Q: The target is small ribosomal subunit protein bS6 from Ignavibacteriota, possibly one domain of it: MKNNHYESVVIINAALEDEHIDSNISRIEEFIKSHNGEIIDIDKWGRKRLAYPISKSKSGYYVIFRFISTRDLIAQLERTYRLDESIIRYLTIVLEPKALEFIAKQALQKKEEEAEKAEIAAQASEEQTTKSTKENTE

The starting binder is a nanobody, with both chains numbered sequentially: QVQLQESGGGLVEAGGSLRLSCLGSGLTIRYYLMGWFRQAPGKEREFVASILGASGDTNYADSVKGRFTISRDNAKNTVYLQMSSLKPEDTAVYYCAGVSFRRRPVWGQGTQVTVSS

A model of the two together, with the target as the first chain:
């Protein structure tokens, strides 16, 4: 059985009480542990506004599970997510061995023209409505 | 403080061997994708090899396949690069790096490898 590094972002219904949200988080943690997964950390971002409503909800509770497990665990975990009405969205990604190779490749693809344009724009502008990078479901 | 410290570089004759070490402090390499990069004077830093801390799965640049072997010892929190059949074109500063989902890449300060003819 081959272990991989996973990150699973889970959005829980923010209308639930904190106790129910914590119970959901604990249940996911115990599922991972009981299926021979190894928890690295659990990062609770808390209640956040959604980019657009999901099932009449305008906010969700974001939690990120980082763990080591087999691919088989992921399939079972995501099945439990799909069956859980309290989970409104999820996304699980894997850290591939080639990720470092990609970082080196990006360093070679510098666009000096784009950097010059960004410097000019930064100098001319005092205010920016800049969005943070976010990963969403699917 | 999270740190990576390389060692084992030096001067070696073509055809020779060296083993580089990368000791982690403030991080657990089991949770990381660890790797080696190198940078020759006047060139861009290039990928050499990587290893997943947990599984031990490896990946290599084509230029070093069959000559270099990456390994790790999770108990010693150390990554190794065994270099064999060294060529003058392997001359570079070798950097250890690590990445996980939680943090941006962590880099070591580098160790010089010089292969003489």
């Amino acid at each position: 059985m081959k272990n991989n590094h996973y990150e699973s972002v889970v959005i829980i219904n923010a209308a639930l009480e904190d106790e129910h949200i914590d119970s959901n988080i604990s249940r996911i943690e115990e599922f991972i542990k009981s299926h021979n997964g190894e928890i690295i950390d659990i990062d609770k971002w808390g209640r956040k506004r959604l980019a657009y409503p999901i099932s009449k909800s305008k906010s969700g509770y974001y939690v990120i599970f980082r763990f080591i497990s087999t691919r088989d665990l992921i399939a079972q975990l995501e099945r439990t997510y799909r069956l859980d009405e309290s989970i409104i969205r999820y996304l699980t990604i894997v850290l591939e061995p080639k990720a470092l190779e990609f970082i080196a490749k990006q360093a070679l693809q510098k666009k000096e023209e784009e950097a010059e344009k960004a410097e000019i724009a930064a100098q001319a502008s005092e205010e920016q409505t800049t969005k943070s990078t976010k990963e969403n479901t699917e | 403080q999270v740190q990576l410290q390389e060692s084992g570089g030096g001067l070696v004759e073509a055809g020779g061997s060296l083993r580089l070490s990368c000791l982690g402090s403030g991080l657990t390499i089991r949770y990381y994708l660890m790797g080696w990069f190198r940078q020759a004077p006047g060139k861009e830093r290039e990928f050499v090899a990587s290893i997943l801390g947990a599984s031990g799965d490896t990946n290599y640049a084509d230029s070093v396949k069959g000559r270099f072997t990456i390994s790790r010892d999770n108990a010693k929190n150390t990554v190794y690069l065994q270099m064999s059949s060294l060529k003058p074109e392997d001359t570079a500063v070798y950097y250890c790096a690590g990445v996980s989902f939680r943090r941006r890449p962590v880099w070591g300060q580098g160790t010089q490898v010089t292969v003489s003819s």

Where does it sit?

A: It covers a strand surface, including target His5, Glu7, Glu38 and Ile40, and the helix beginning at target Pro97. All structures and binding outcomes here are computed, and none is measured.

Q: The first step swaps two binder residues, p.Tyr32Leu + p.Ser55Leu. What happens?

A: Computed binding goes down sharply, and no reliable pose emerges. Tyr32 in CDR1 only grazes target His5, and Ser55 in CDR2 grazes target Asn3, so these contacts explain little. The starting design remains the running best.

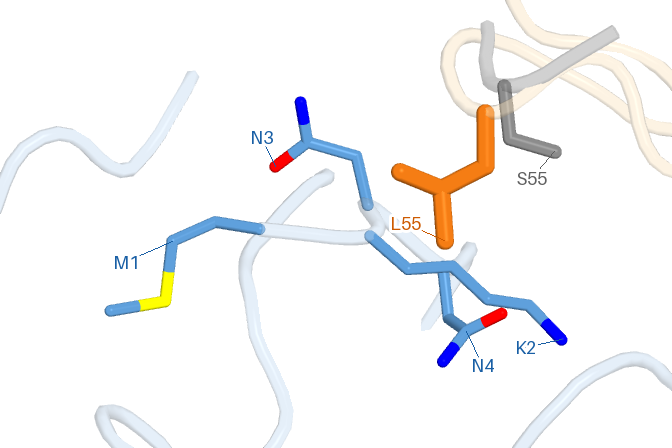
Binder p.Ser55Leu overlaid on the earlier pose near target Lys2 and Asn3, with the old side chain gray, the new one orange and target residues blue. Dashes in these pictures mark polar contacts in a single prediction; the description keeps to bonds found in a majority of the models.

Q: And p.Ser50Lys + p.Ser55Ala?

A: Computed binding goes far down, leaving the placement uncertain. Ser50 in CDR2 hydrogen-bonds to the backbone of target Pro97. A long lysine may not fit there, though the Ser55 swap could also matter.

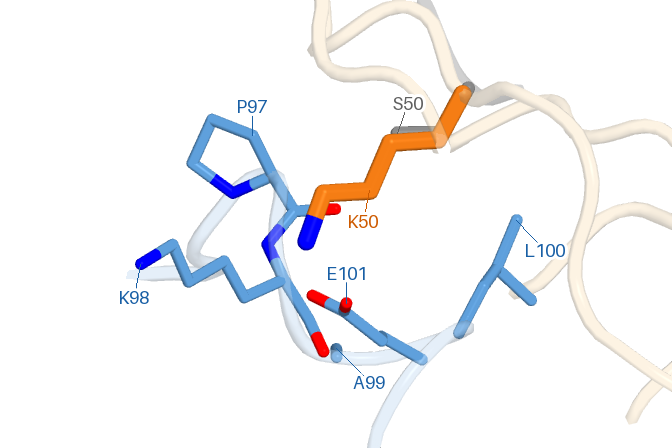
Binder p.Ser50Lys overlaid on the earlier pose near target Pro97 and Leu100.

Q: What about p.Thr58Ile + p.Phe101Ser?

A: Computed binding goes up, making this the running best. In CDR3, Phe101 lies against target His5 to Glu7 and Ile93 to Leu95, whereas serine merely brushes target Glu7 and Arg66. Binder Arg102 also loses its salt bridge to target Asp41. However, Ile58 now grazes target Pro97, and its CDR2 neighbours gain contacts along target Glu96 to Lys98, which may offset those losses.

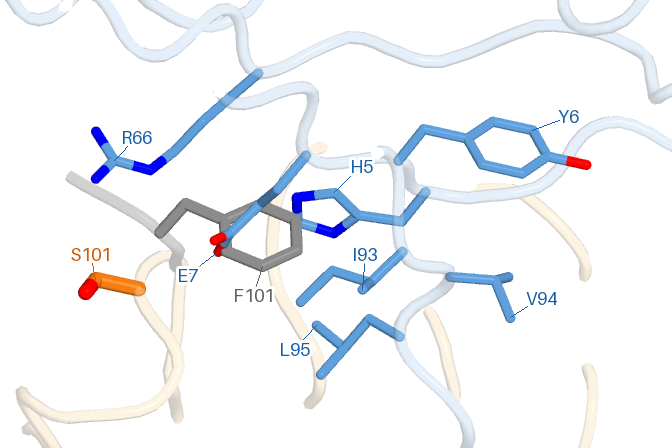
Binder p.Phe101Ser with target His5, Glu7, Arg66 and Ile93.

Q: From there, p.Ser100Lys + p.Ser101Phe?

A: Up goes computed binding, and both swaps join Ile58 in the running best. Binder Phe101 regains its broad contact. Where Ser100 only skims target His5 and Arg66, lysine lays its chain on target Ile40 and pairs its charge with target Asp41. Binder Arg103 also bridges to target Asp43, despite nearing the like-charged target Arg66. Either swap may contribute.

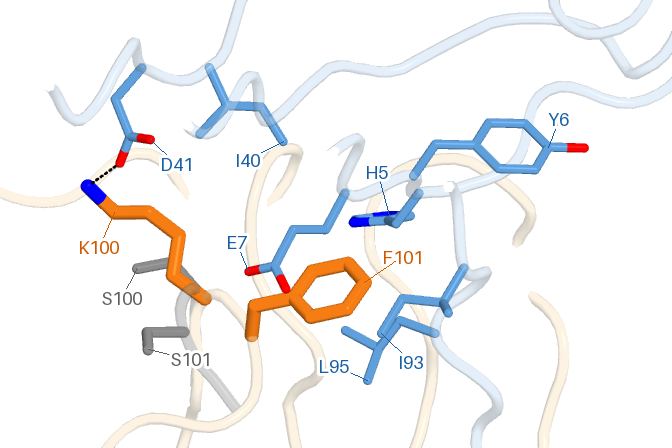
Binder p.Ser100Lys + p.Ser101Phe with target Tyr6, Ile40, Asp41 and Ile93.

Q: How does p.Leu52Tyr + p.Gly53Ser + p.Ser55Lys fare?

A: Computed binding goes down steeply, without a dependable pose. Binder Leu52 nestles between target His5 and Leu95 to Pro97, with Gly53 just touching that histidine. Larger residues may crowd this spot, and Lys55 could repel target Lys2, which Ser55 now contacts.

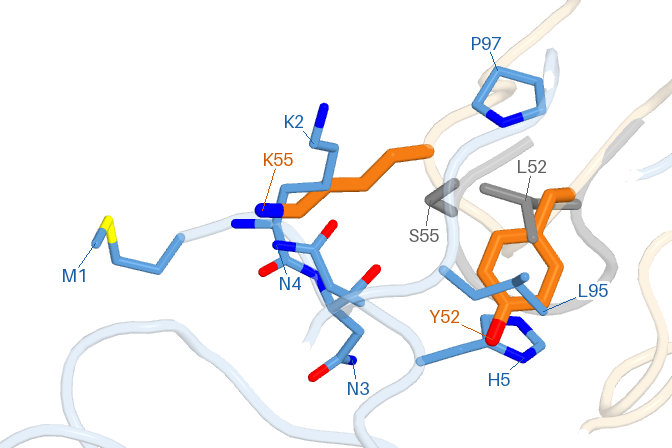
Binder p.Leu52Tyr + p.Ser55Lys overlaid on the earlier pose near target Lys2, His5 and Pro97.

Q: What follows from p.Gly35Arg + p.Arg104Tyr?

A: Computed binding goes far down, and the nanobody docks differently. Both original residues make only glancing contacts, Gly35 with target Leu100 and Arg104 with target Lys110 and Glu114. Arg35 instead bonds to target Glu96 and the Val94 backbone, while Tyr104 meets target Trp45, Lys48 and Tyr62. These new contacts apparently cannot replace the old arrangement.

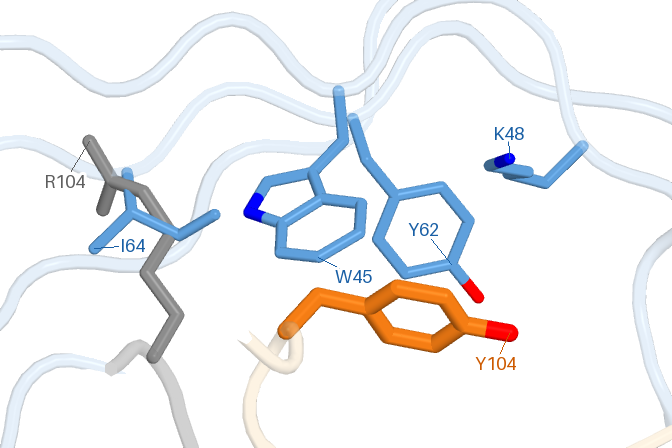
Binder p.Arg104Tyr near target Trp45, Lys48 and Tyr62, with the old binder overlaid on the new pose.

Q: And p.Ala54Leu + p.Ser55Lys?

A: The pair sends computed binding far down, with no trustworthy pose. Binder Ala54 fits against target His5 and Ile68, making a backbone hydrogen bond to the histidine. Leucine may be too bulky, and Lys55 again risks repelling target Lys2.

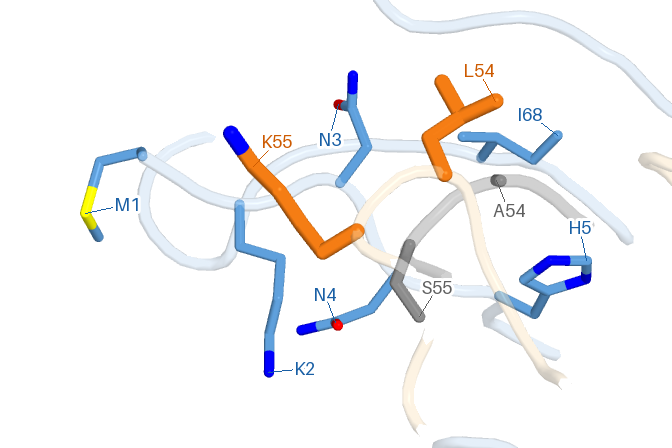
Binder p.Ala54Leu + p.Ser55Lys overlaid on the earlier pose near target Lys2, His5 and Ile68.

Q: What does p.Phe101Leu + p.Arg103Ser do?

A: Computed binding goes down. Binder Leu101 keeps target Glu7, Ile93 and Leu95 and adds a backbone hydrogen bond with target Arg66, but misses target His5, Tyr6 and Val94. Ser103 gives up the bridge to target Asp43, and binder Lys100 leaves target Ile40. Lost packing and lost charge pairing may both count.

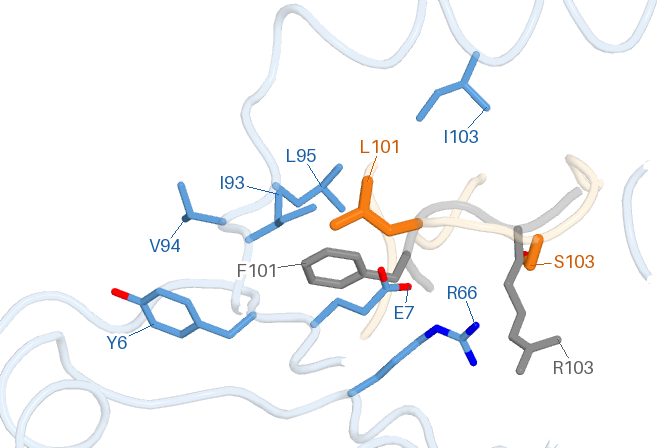
Binder p.Phe101Leu + p.Arg103Ser with target Glu7, Arg66 and Ile93.

Q: How about p.Tyr31Lys + p.Arg104Leu?

A: Computed binding goes down heavily, and the pose is unresolved. Tyr31 in CDR1 hydrogen-bonds to target Glu38 and covers target Ile40 and Ile68. Lysine could pair with the glutamate but lacks a flat ring, which may matter more than changing the lightly engaged Arg104.

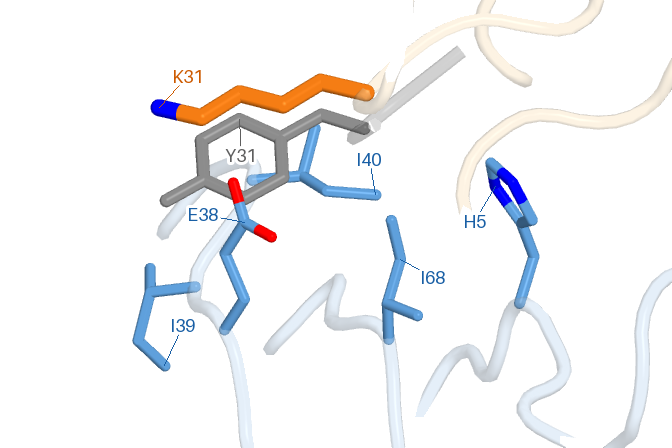
Binder p.Tyr31Lys with target Glu38, Ile40 and Ile68.

Q: And p.Asp57Ile + p.Lys100Asp?

A: Here computed binding goes far down. Binder Ile57 still touches target Lys2 but loses aspartate's salt bridge to it and the contact with target Pro97. Binder Asp100 abandons target Ile40 and Asp41, plausibly repelled by the latter, and only brushes target Leu95. Binder Ser50 and Leu52 shed contacts too.

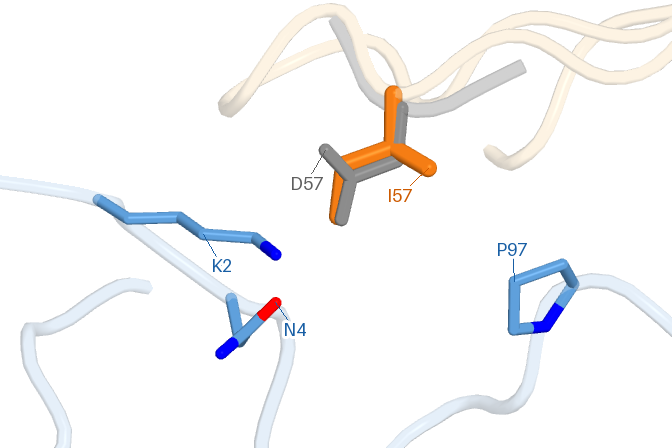
Binder p.Asp57Ile with target Lys2 and Pro97.

Q: What comes of p.Tyr31Met + p.Val99Tyr?

A: Computed binding goes down sharply, with no convincing placement. Methionine cannot reproduce Tyr31's hydroxyl bond to target Glu38. Val99 in CDR3 rests on target Leu100 and Ile103, where tyrosine may be oversized.

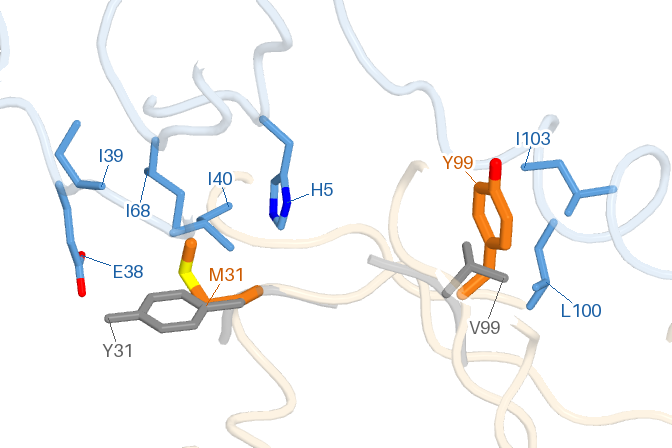
Binder p.Tyr31Met + p.Val99Tyr overlaid on the earlier pose near target Glu38, Leu100 and Ile103.

Q: And p.Met34Leu + p.Gly35Val?

A: Computed binding goes a long way down, and the pose shifts. Both original residues graze target Leu100. Leu34 has no lasting contact, while Val35 reaches target Ala104. Despite some gains elsewhere, binder Leu33 loses target Leu95, Pro97 and Ala99, suggesting that bulk at 35 displaces the helix.

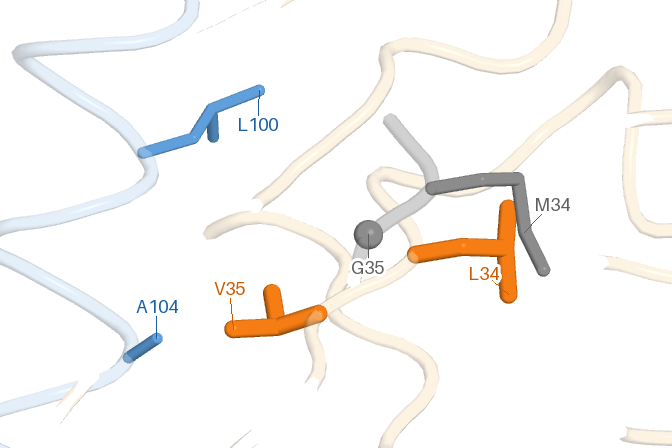
Binder p.Met34Leu + p.Gly35Val with target Leu100 and Ala104.

Q: What about p.Arg30Asn + p.Ala54Val?

A: No reliable pose forms, and computed binding goes far down. Neutral asparagine cannot keep Arg30's salt bridge to target Glu38, and branched valine may crowd target His5 and Ile68.

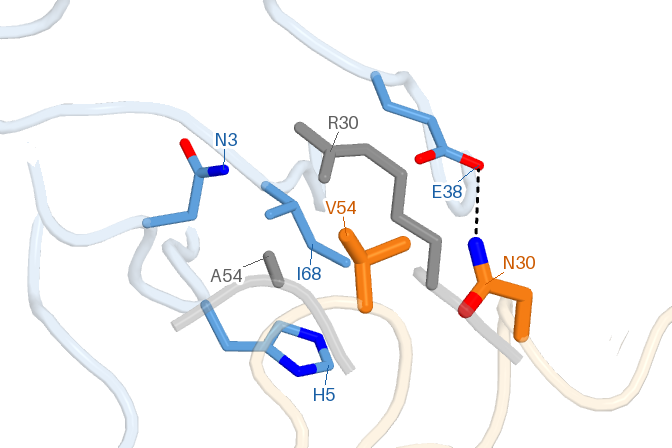
Binder p.Arg30Asn + p.Ala54Val with target His5, Glu38 and Ile68.

Q: And p.Arg30Ser + p.Phe101Tyr?

A: Computed binding again goes far down, the pose uncertain. Serine also forfeits the bridge to target Glu38. Tyrosine's hydroxyl may fit poorly where Phe101 meets target Ile93 and Leu95, but the two effects cannot be separated.

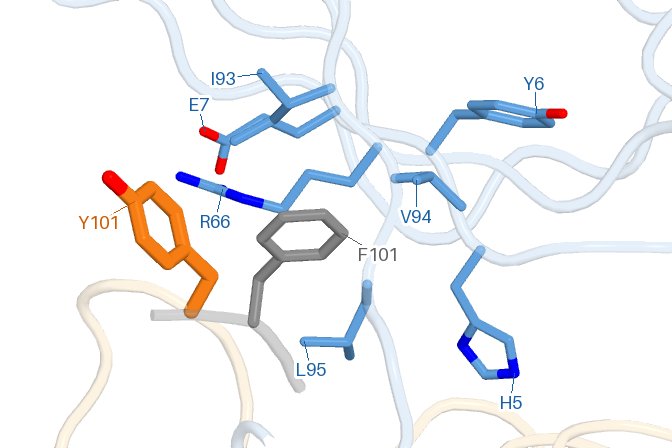
Binder p.Phe101Tyr overlaid on the earlier pose near target Glu7, Ile93 and Leu95.

Q: How does p.Thr28Pro + p.Tyr31Trp + p.Pro105Val fare?

A: Computed binding goes up, and all three enter the running best. Binder Trp31 keeps a hydrogen bond to target Glu38 and contact with Ile40, though not Ile68. Val105 retains proline's contacts with target Ile103 and Ala107, losing Ala104. Position 28 has no stable contact either way. These contacts do not explain the gain, though proline might stiffen CDR1.

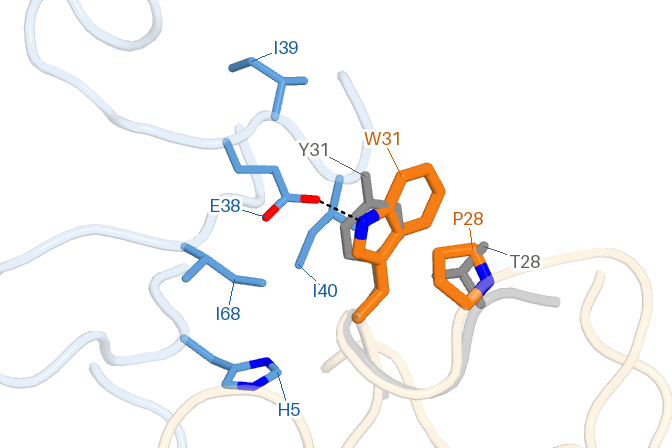
Binder p.Thr28Pro + p.Tyr31Trp with target Glu38 and Ile40.

Q: Then p.Gly53Pro + p.Asp57Leu?

A: That takes computed binding far down, with no dependable pose. Proline may distort CDR2 beside target His5, and leucine cannot form Asp57's salt bridge with target Lys2.

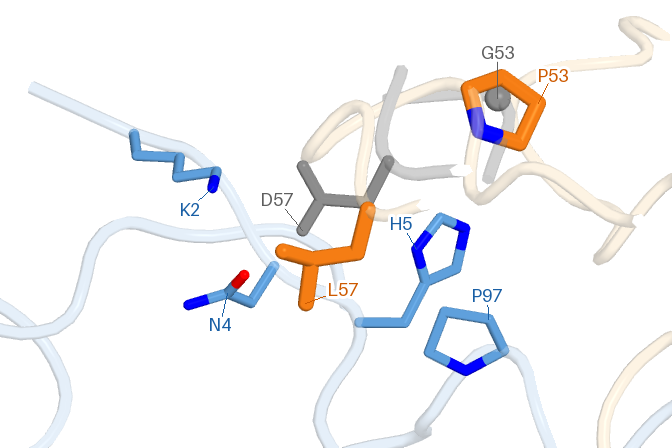
Binder p.Gly53Pro + p.Asp57Leu overlaid on the earlier pose near target Lys2, His5 and Pro97.

Q: And p.Trp31Met + p.Arg102Thr?

A: Computed binding goes down. Binder Met31 touches target Glu38 and Ile40 but lacks the hydrogen bond. Thr102 loses arginine's salt bridge, by now with target Glu7, and only skims target Arg66. Either polar loss could be responsible.

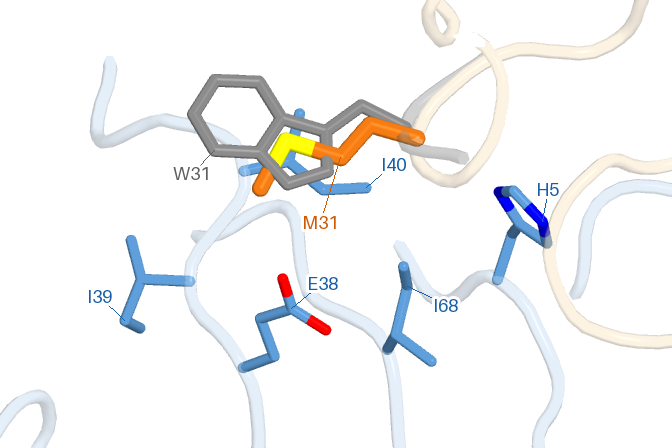
Binder p.Trp31Met with target Glu38 and Ile40.

Q: Which design is best overall?

A: The one carrying p.Thr28Pro + p.Tyr31Trp + p.Thr58Ile + p.Ser100Lys + p.Pro105Val, with a confidently modelled interface and computed binding far above the start: QVQLQESGGGLVEAGGSLRLSCLGSGLPIRWYLMGWFRQAPGKEREFVASILGASGDINYADSVKGRFTISRDNAKNTVYLQMSSLKPEDTAVYYCAGVKFRRRVVWGQGTQVTVSS

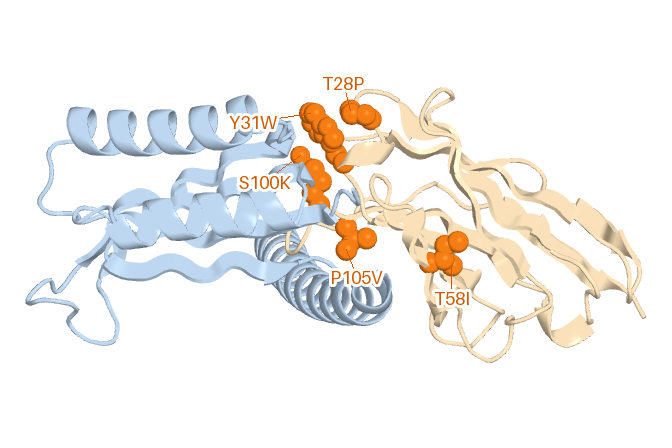
The final complex, target pale blue and binder pale orange, with side chains that differ from the start as orange spheres.

Q: What does this target want from a binder?

A: With the caveat that every step combines swaps, the predictions favor complementary charges: binder Arg30, Lys100, Arg102 and Arg103 facing target Glu38, Asp41, Glu7 and Asp43 respectively, and binder Asp57 facing target Lys2.

They favor a hydrogen-bonding aromatic at binder position 31, over target Glu38 and Ile40. Binder Phe101 covers the strands broadly, although serine there appears in one improved design. Nonpolar binder Leu33, Leu52, Val99 and Val105, with framework Phe37, Phe47 and Trp107, cover the target from Leu95 along the helix.

Designs fare best with small residues at binder positions 35, 50 and 53 to 55. Avoid adding bulk there, removing the paired charges, or placing an acid opposite target Asp41.